Biochemist: Our target is a class I cytochrome c from Piscirickettsiaceae, possibly just one domain of it, and the binder is a nanobody.

Target sequence: MKLLVLLLTSLNLVACSSKDNLFEVNDPTKRWYSSNDVKTGQHLFKQHCAVCHGEEAQGVVTDWKQPLVDGHYPAPPLNGTAHAWHHSLNGLNRTILQGGIPLGGTMPAFKNKLTPEERLQAIAYFQSFWSNKIYQAWLERGGLKNDR

Starting nanobody: EVQLVESGGGLVQPGGSLTLSCAASGFTFSVYPMAWYRQAPGKKRELVAGISFIGTTDYMDSVKGRFTISRDNAKNSVYLQMNSLRAEDTAVYYCATITDEYDHVSMDFENFDLWGQGTLVTVSS

Structure prediction before any mutation:
């Protein structure tokens, strides 16, 4: 009895690892990121991003389109309800890398704080809140293509 | 230290097949694009095939349907399966990637800045 249970657990680990990693770029239910990317991304996002963007990427102010009293705009939602889905994956990565300060914003640069994989995992986490409709619109807009 | 090491080149008859391999180390391979370039004697180096970190591929027109690029992230390796080889495929084949963190998720396989030493493919009867 115990030996059969061990065999079933080892077979499940092997079966899950390789064949389902190829993405369907036109199918919003088969996203570029894994569930493990979202799980790791949740931790990274809460640690580095949530103070400004909210723990579920919903933003932290009611009217993010209005400037604050110091003249700067608050961090927008990243959960698909604002403009994040207008940018390709490459554009989102560049924004995290360089921040918003060179463009007159207040978002810090993360080049020296997040590795290339960690930046993608943080993106995976906030994209996990995008409805399939928003994700599909992102794909059709060229979300997985260069934004050149 | 980032390294790319090609293997699998050799002499083959027209219509034959070869598989090129490229072993990568020193970076997080799974989130970087990879490409194969080639350079024939007296010619410019040209993109043969590229594969993004998510597996999206692009091919030069003359190799479409004959060559297949693939990657194995568990082995940190990229491959070029070359079928129906022709004399004009004779070249040194290079594995390449980009080290620029601003463009590592790009689907545009230009501006690659890290290259292997190359492996020679000769197609001759």
């Amino acid at each position: 009895m115990k030996l059969l249970v061990l065999l079933l657990t080892s077979l499940n680990l092997v079966a899950c690892s390789s064949k389902d990693n190829l993405f369907e770029v036109n199918d919003p239910t088969k996203r570029w990121y894994s569930s493990n990317d979202v799980k790791t991304g949740q931790h990274l996002f809460k640690q580095h991003c949530a103070v400004c963007h909210g723990e579920e990427a919903q933003g932290v102010v009611t009217d993010w389109k209005q400037p604050l009293v110091d003249g700067h705009y608050p961090a927008p939602p990243l959960n698909g309800t604002a403009h994040a889905w207008h940018h390709s994956l490459n554009g989102l990565n560049r924004t995290i890398l360089q921040g918003g300060i060179p463009l007159g914003g207040t978002m810090p640069a993360f080049k020296n704080k997040l590795t290339p994989e960690e930046r993608l995992q943080a993106i995976a986490y906030f994209q996990s809140f995008w409805s399939n409709k928003i994700y599909q619109a992102w794909l059709e807009r060229g979300g997985l293509k260069n934004d050149r | 230290e980032v390294q790319l090491v090609e293997s699998g080149g050799g002499l083959v008859q027209p219509g034959g097949s070869l598989t090129l391999s490229c072993a990568a180390s020193g970076f997080t391979f799974s989130v970087y694009p990879m490409a194969w370039y080639r350079q024939a004697p007296g010619k410019k180096r040209e993109l043969v095939a590229g594969i993004s970190f998510i597996g999206t591929t692009d091919y030069m027109d003359s190799v479409k349907g004959r060559f297949t690029i693939s990657r194995d992230n568990a082995k940190n390796s990229v491959y070029l399966q070359m079928n129906s080889l022709r004399a004009e495929d004779t070249a040194v084949y290079y594995c390449a990637t980009i080290t620029d963190e601003y463009d590592h998720v790009s689907m545009d396989f230009e501006n690659f800045d890290l290259w292997g030493q190359g492996t020679l493919v000769t197609v001759s009867s």

What is the site like?

Structural biologist: It spans helices and neighboring loops, mixing hydrophobic and charged side chains. These structures and binding effects, however plausible, are computed rather than measured. Numbering runs sequentially along each chain, without an antibody scheme.

Biochemist: Does V105T, in CDR3, undermine what the starting design does well?

Structural biologist: Yes, it is predicted to undermine it badly. The valine rests against target N90 and L120, whereas the threonine variant has no reliable placement. The shapes are similar, so putting a hydroxyl beside leucine is the likely cost.

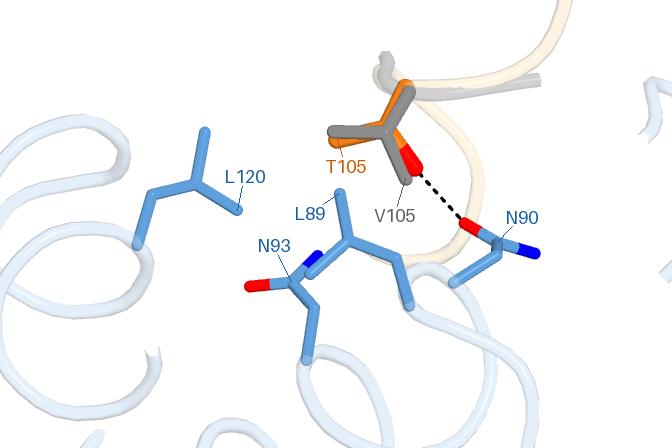
V105T near target L89, N90, N93 and L120, with the old side chain gray, the new one orange and target residues blue. These views use one predicted model apiece and draw its polar contacts as dashes; the text counts only contacts that most of the models share.

Biochemist: Does S30R, in CDR1, reduce affinity?

Structural biologist: No, predicted affinity increases. The serine has no consistent partner, while arginine forms salt bridges with target D37 and E117. Its length and positive charge seem to suit this acidic patch. S30R is carried forward in the best design so far, on which each step builds and against which it is judged.

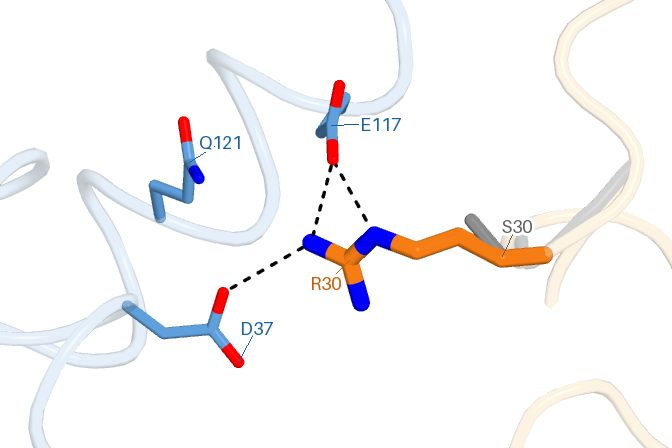
S30R with target D37, E117 and Q121.

Biochemist: After M107S, in CDR3, does the nanobody bind more or less avidly?

Structural biologist: Apparently neither; modelled binding looks unchanged. Methionine touches target K145 and N146, and its backbone hydrogen-bonds to the latter. Serine only grazes that loop, but binder D108 now meets target N146, perhaps compensating. Methionine stays.

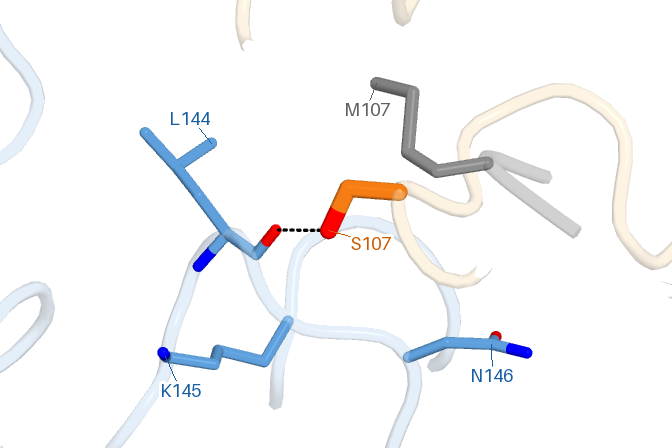
M107S beside target L144, K145 and N146.

Biochemist: What's the verdict on F53L, in CDR2?

Structural biologist: Unfavorable: weaker predicted binding. Phenylalanine nestles among target W32, L89 and L120, while leucine merely brushes L120. Being hydrophobic is probably insufficient without the ring's reach and broad face.

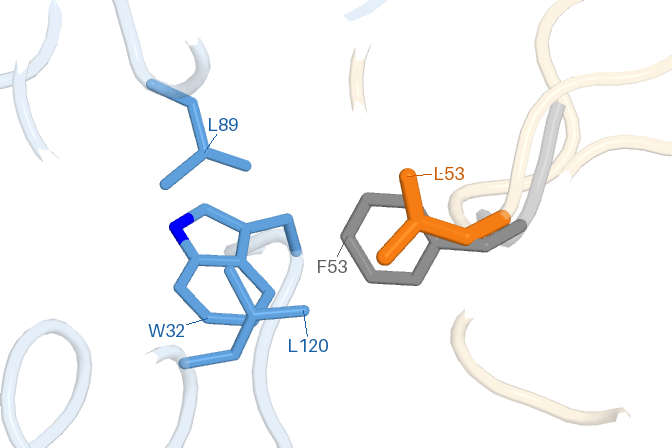
F53L with target W32, L89 and L120.

Biochemist: Does binding rise after T28S, in CDR1?

Structural biologist: No, it stays flat in the predictions. Threonine leans on target E117, and serine, lacking the methyl, loses that contact. Binder D103 gains a hydrogen bond to target N90, so the loss may be offset or simply minor. Threonine stays.

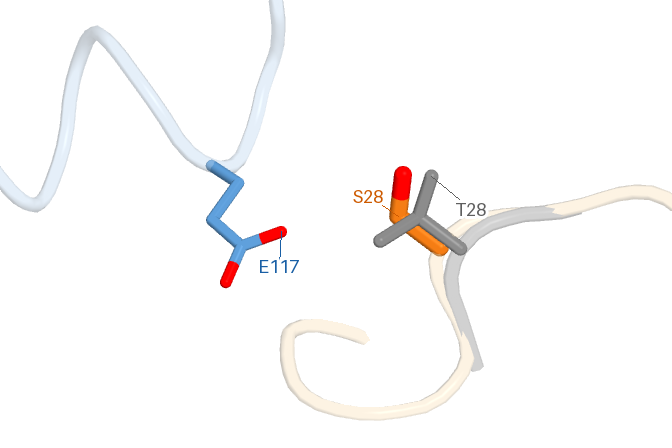
T28S and target E117.

Biochemist: Does F53V tend to improve or spoil binding?

Structural biologist: It is expected to spoil it severely. Without the ring against target W32, L89 and L120, no dependable binding arrangement emerges. Valine is smaller still than leucine, suggesting that this hydrophobic patch needs filling.

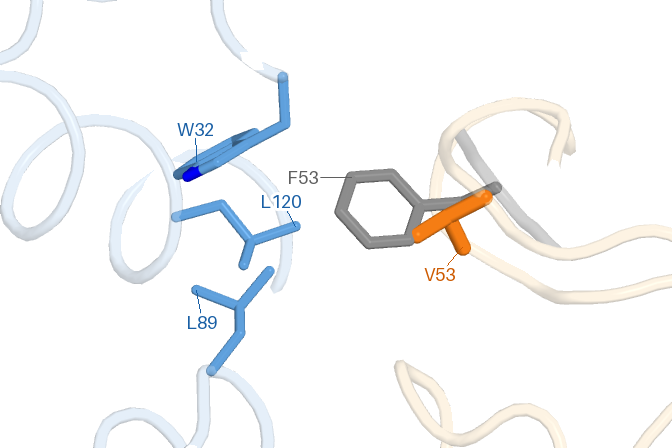
F53V laid onto the earlier design's pose, with target W32, L89 and L120.

Biochemist: Does V31N, in CDR1, undermine the best design so far?

Structural biologist: Yes, computed binding weakens. Valine fits against target P116, E117 and L120. Asparagine finds no lasting contact, and the nanobody sits differently. A polar amide is presumably a poor match for the proline and leucine surfaces.

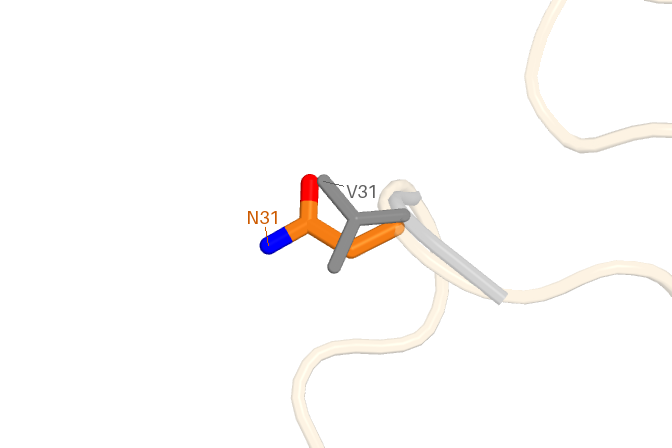
V31N, with the old binder laid onto the new pose.

Biochemist: Does T28V reduce affinity?

Structural biologist: No, predicted affinity seems steady. Valine touches target E117 just as threonine does. Taken with the serine result, this suggests that neither threonine's hydroxyl nor its methyl is essential. The mutation is not kept.

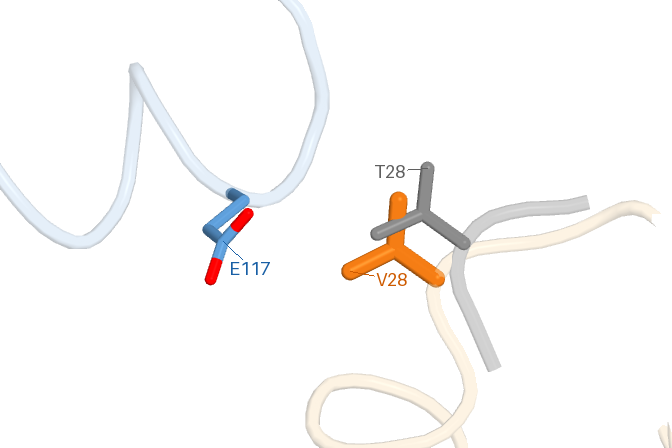
T28V beside target E117.

Biochemist: After Y102T and D108S together, both in CDR3, is binding more or less avid?

Structural biologist: More avid, by prediction, and both are carried forward. Threonine keeps the tyrosine's backbone hydrogen bond to target R94 and its contact with L97, giving up Q98. Binder position 108 only skims target N146 either way, and binder D103 gains a hydrogen bond to target N90. These contacts don't clearly explain the gain, and neither mutation can be credited alone.

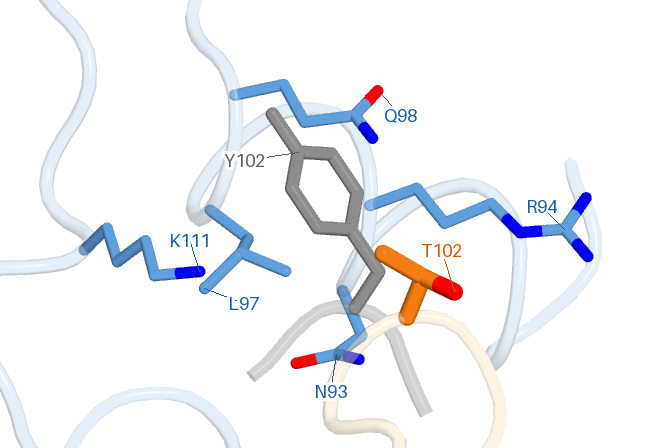
Y102T with target N93, R94, L97 and Q98.

Biochemist: What's the verdict on V31H combined with F53V?

Structural biologist: Unfavorable: modelled binding is weaker. The nanobody shifts, with histidine meeting target T115 and P116 in place of P116, E117 and L120. Binder position 53 leaves its hydrophobic patch for target P116, and binder R30 loses its salt bridge to target D37. New contacts through binder I54 and T56 apparently fail to compensate.

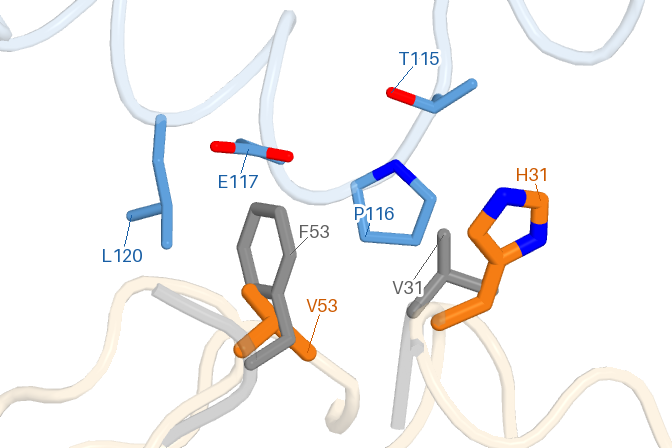
V31H and F53V, with the old binder laid onto the new pose, near target T115, P116, E117 and L120.

Biochemist: Tell me whether binding rises after V105Y.

Structural biologist: No, it is predicted to fall. Tyrosine adds target L89 to the valine's contacts with N90, N93 and L120, but binder V31, Y32 and E101 all lose touch with target P116. The bulky ring may gain local contact by pushing other parts of the interface apart.

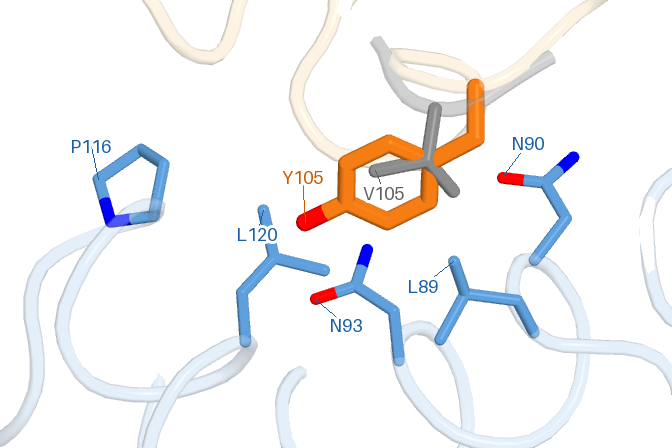
V105Y among target L89, N90, N93, P116 and L120.

Biochemist: Would M107D tend to improve or spoil binding?

Structural biologist: Spoil it, according to the predictions. Aspartate still touches target K145 and hydrogen-bonds to the N146 backbone, but loses methionine's contact with L144. Binder S108 gains a hold on target N146, while binder H104 and V31 lose target R119 and P116, respectively. Since serine is tolerated here, the negative charge is a likelier problem than the shorter side chain.

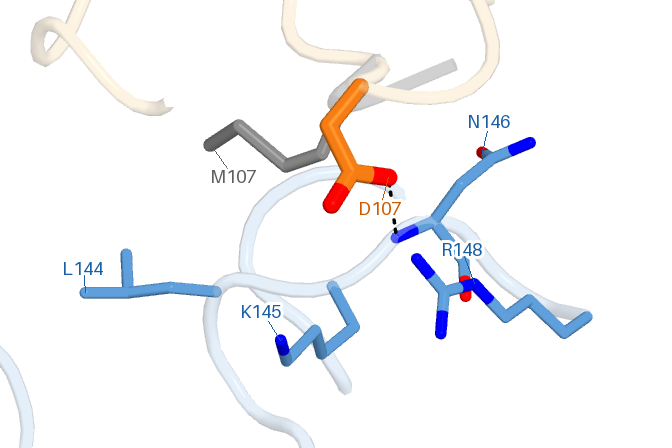
M107D with target L144, K145, N146 and R148.

Biochemist: Do D103W and S108L together undermine what the design does well?

Structural biologist: Yes, expected binding drops. Aspartate forms a salt bridge with target R94 and a hydrogen bond with N90, whereas tryptophan hardly reaches either. Binder T102 also loses its backbone bond to that arginine. Leucine gains contact with target N146 and R148. The lost polar pairing may outweigh that, though this step cannot separate the mutations.

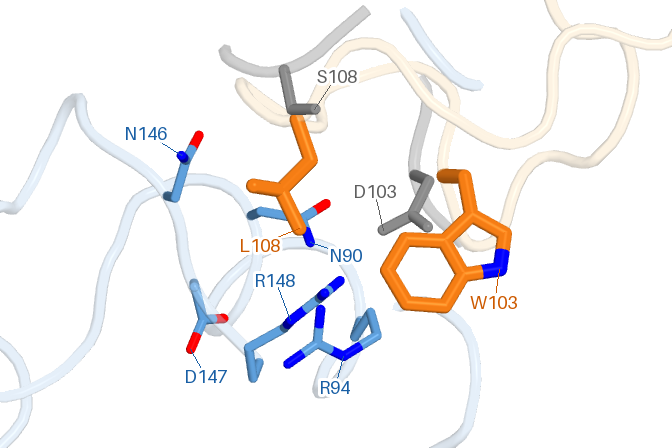
D103W and S108L with target N90, R94, N146 and R148.

Biochemist: Does T56I, in CDR2, reduce affinity?

Structural biologist: No, computed affinity increases. Threonine scarcely reaches target F23, while isoleucine settles against F23 and L144, plausibly extending the hydrophobic interface. Binder M107 gives up target L144, and binder H104 gains a hydrogen bond to target N93. T56I joins the best design so far.

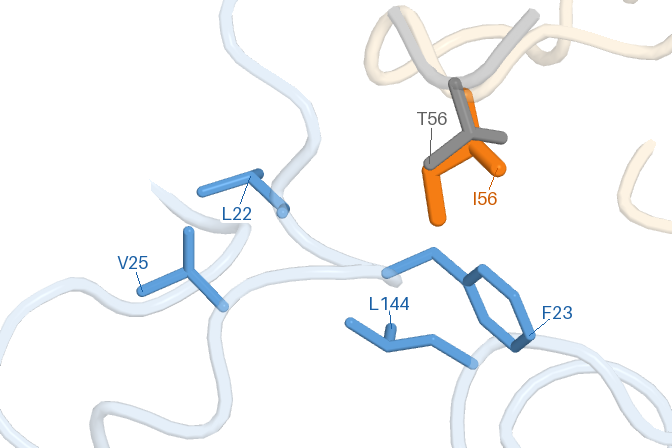
T56I near target L22, F23, V25 and L144.

Biochemist: After V31R, does the nanobody bind more or less avidly?

Structural biologist: Far less avidly, the predictions suggest. Arginine forms salt bridges with target D37 and E117 but abandons the valine's contact with P116, and binder R30, Y32 and H104 each lose some packing. Binder R30 already serves that acidic patch, so another arginine may add little while disturbing a close fit.

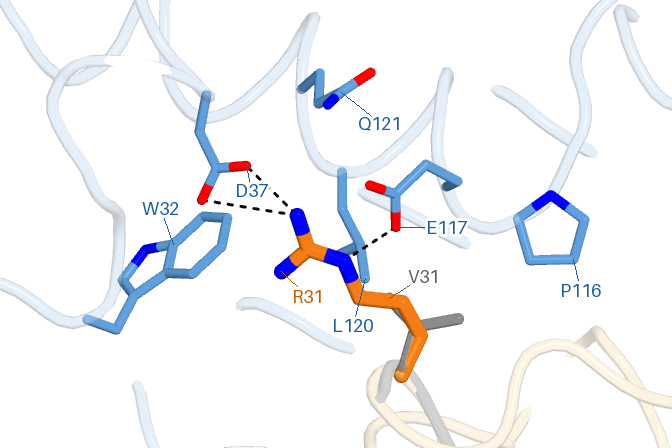
V31R with target D37, P116, E117 and L120.

Biochemist: And the verdict on I54W, in CDR2?

Structural biologist: Unfavorable: binding is predicted to weaken. Isoleucine lies against target W32 and L144, and tryptophan trades W32 for L89. Binder Y32 and H104 also lose target P116 and L120, respectively, so the large ring may prevent the neighboring loops from seating.

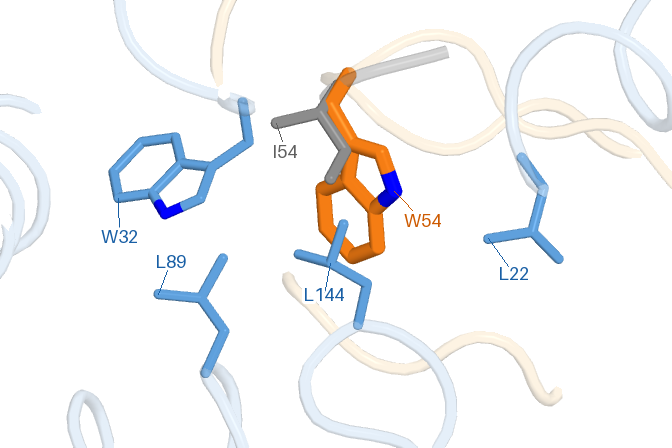
I54W among target L22, W32, L89 and L144.

Biochemist: Does binding rise with E101V and D103N, both in CDR3?

Structural biologist: No, predicted binding falls sharply. Glutamate makes a salt bridge to target R119, a backbone hydrogen bond to N93 and contacts with L97 and P116; valine retains only glancing contact. Asparagine hydrogen-bonds to target R94 but lacks aspartate's salt bridge and its bond to N90. Removing the charges facing these arginines probably matters, though each mutation's share is unknown.

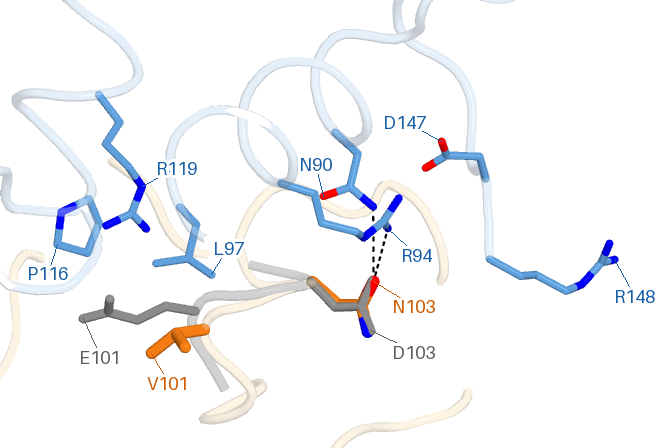
E101V and D103N with target N90, R94, L97, P116 and R119.

Biochemist: Is I51Y, in CDR2, likely to improve or spoil binding?

Structural biologist: It is predicted to spoil it. Isoleucine has no regular target partner, whereas tyrosine hydrogen-bonds to target D20, and binder M107 regains target L144. The contacts don't explain the decline.

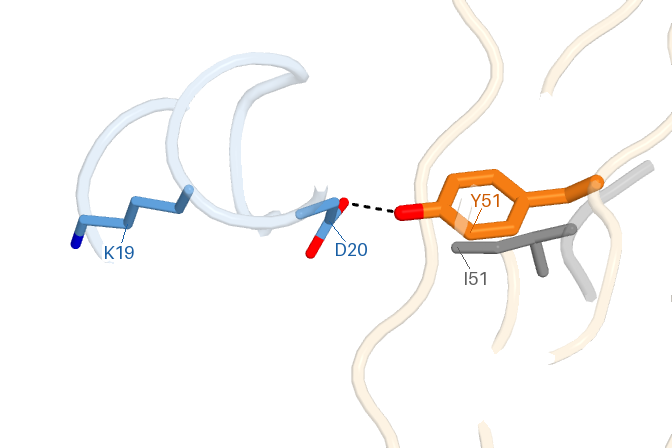
I51Y near target K19 and D20.

Biochemist: Which design ranks highest overall?

Structural biologist: The one combining S30R, T56I, Y102T and D108S. Its predicted binding is far better than the starting design's, and its interface is modelled with confidence.

Final nanobody: EVQLVESGGGLVQPGGSLTLSCAASGFTFRVYPMAWYRQAPGKKRELVAGISFIGITDYMDSVKGRFTISRDNAKNSVYLQMNSLRAEDTAVYYCATITDETDHVSMSFENFDLWGQGTLVTVSS

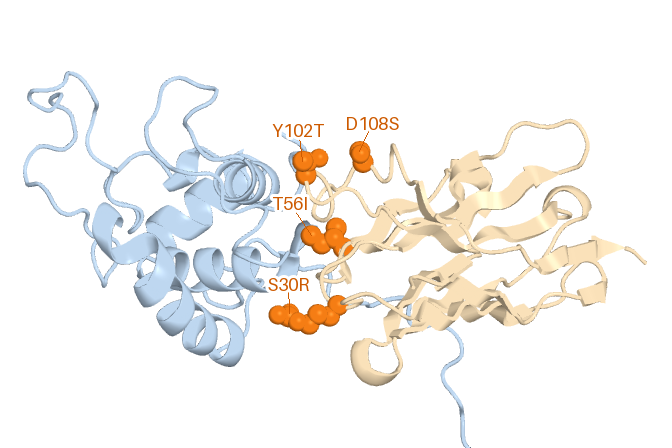
The whole final complex, with the target pale blue, the binder pale orange and side chains that differ from the start as orange spheres.

Biochemist: So what does this target want from a binder?

Structural biologist: The predictions favor a closely fitted hydrophobic center. That means an aromatic binder F53 against target W32, L89 and L120, with compact valines at binder 31 and 105 also meeting target L120. Isoleucines at binder 54 and 56 extend the surface over target W32, L144 and F23.

Around it, they favor complementary charges: binder R30 facing target D37 and E117, and binder E101 and D103 facing target R119 and R94, respectively. Binder H104 adds packing and a hydrogen bond to target N93. Binder T102 and S108 are supported only as a pair, while position 28 tolerates serine or valine, and 107 tolerates serine.

On the binder, they argue against shrinking 53, putting polar or bulky residues at 31 or 105, placing large rings at 51 or 54, making 107 acidic, or removing the acids at 101 and 103 together. A new contact is a poor bargain if the surrounding fit is lost to make it.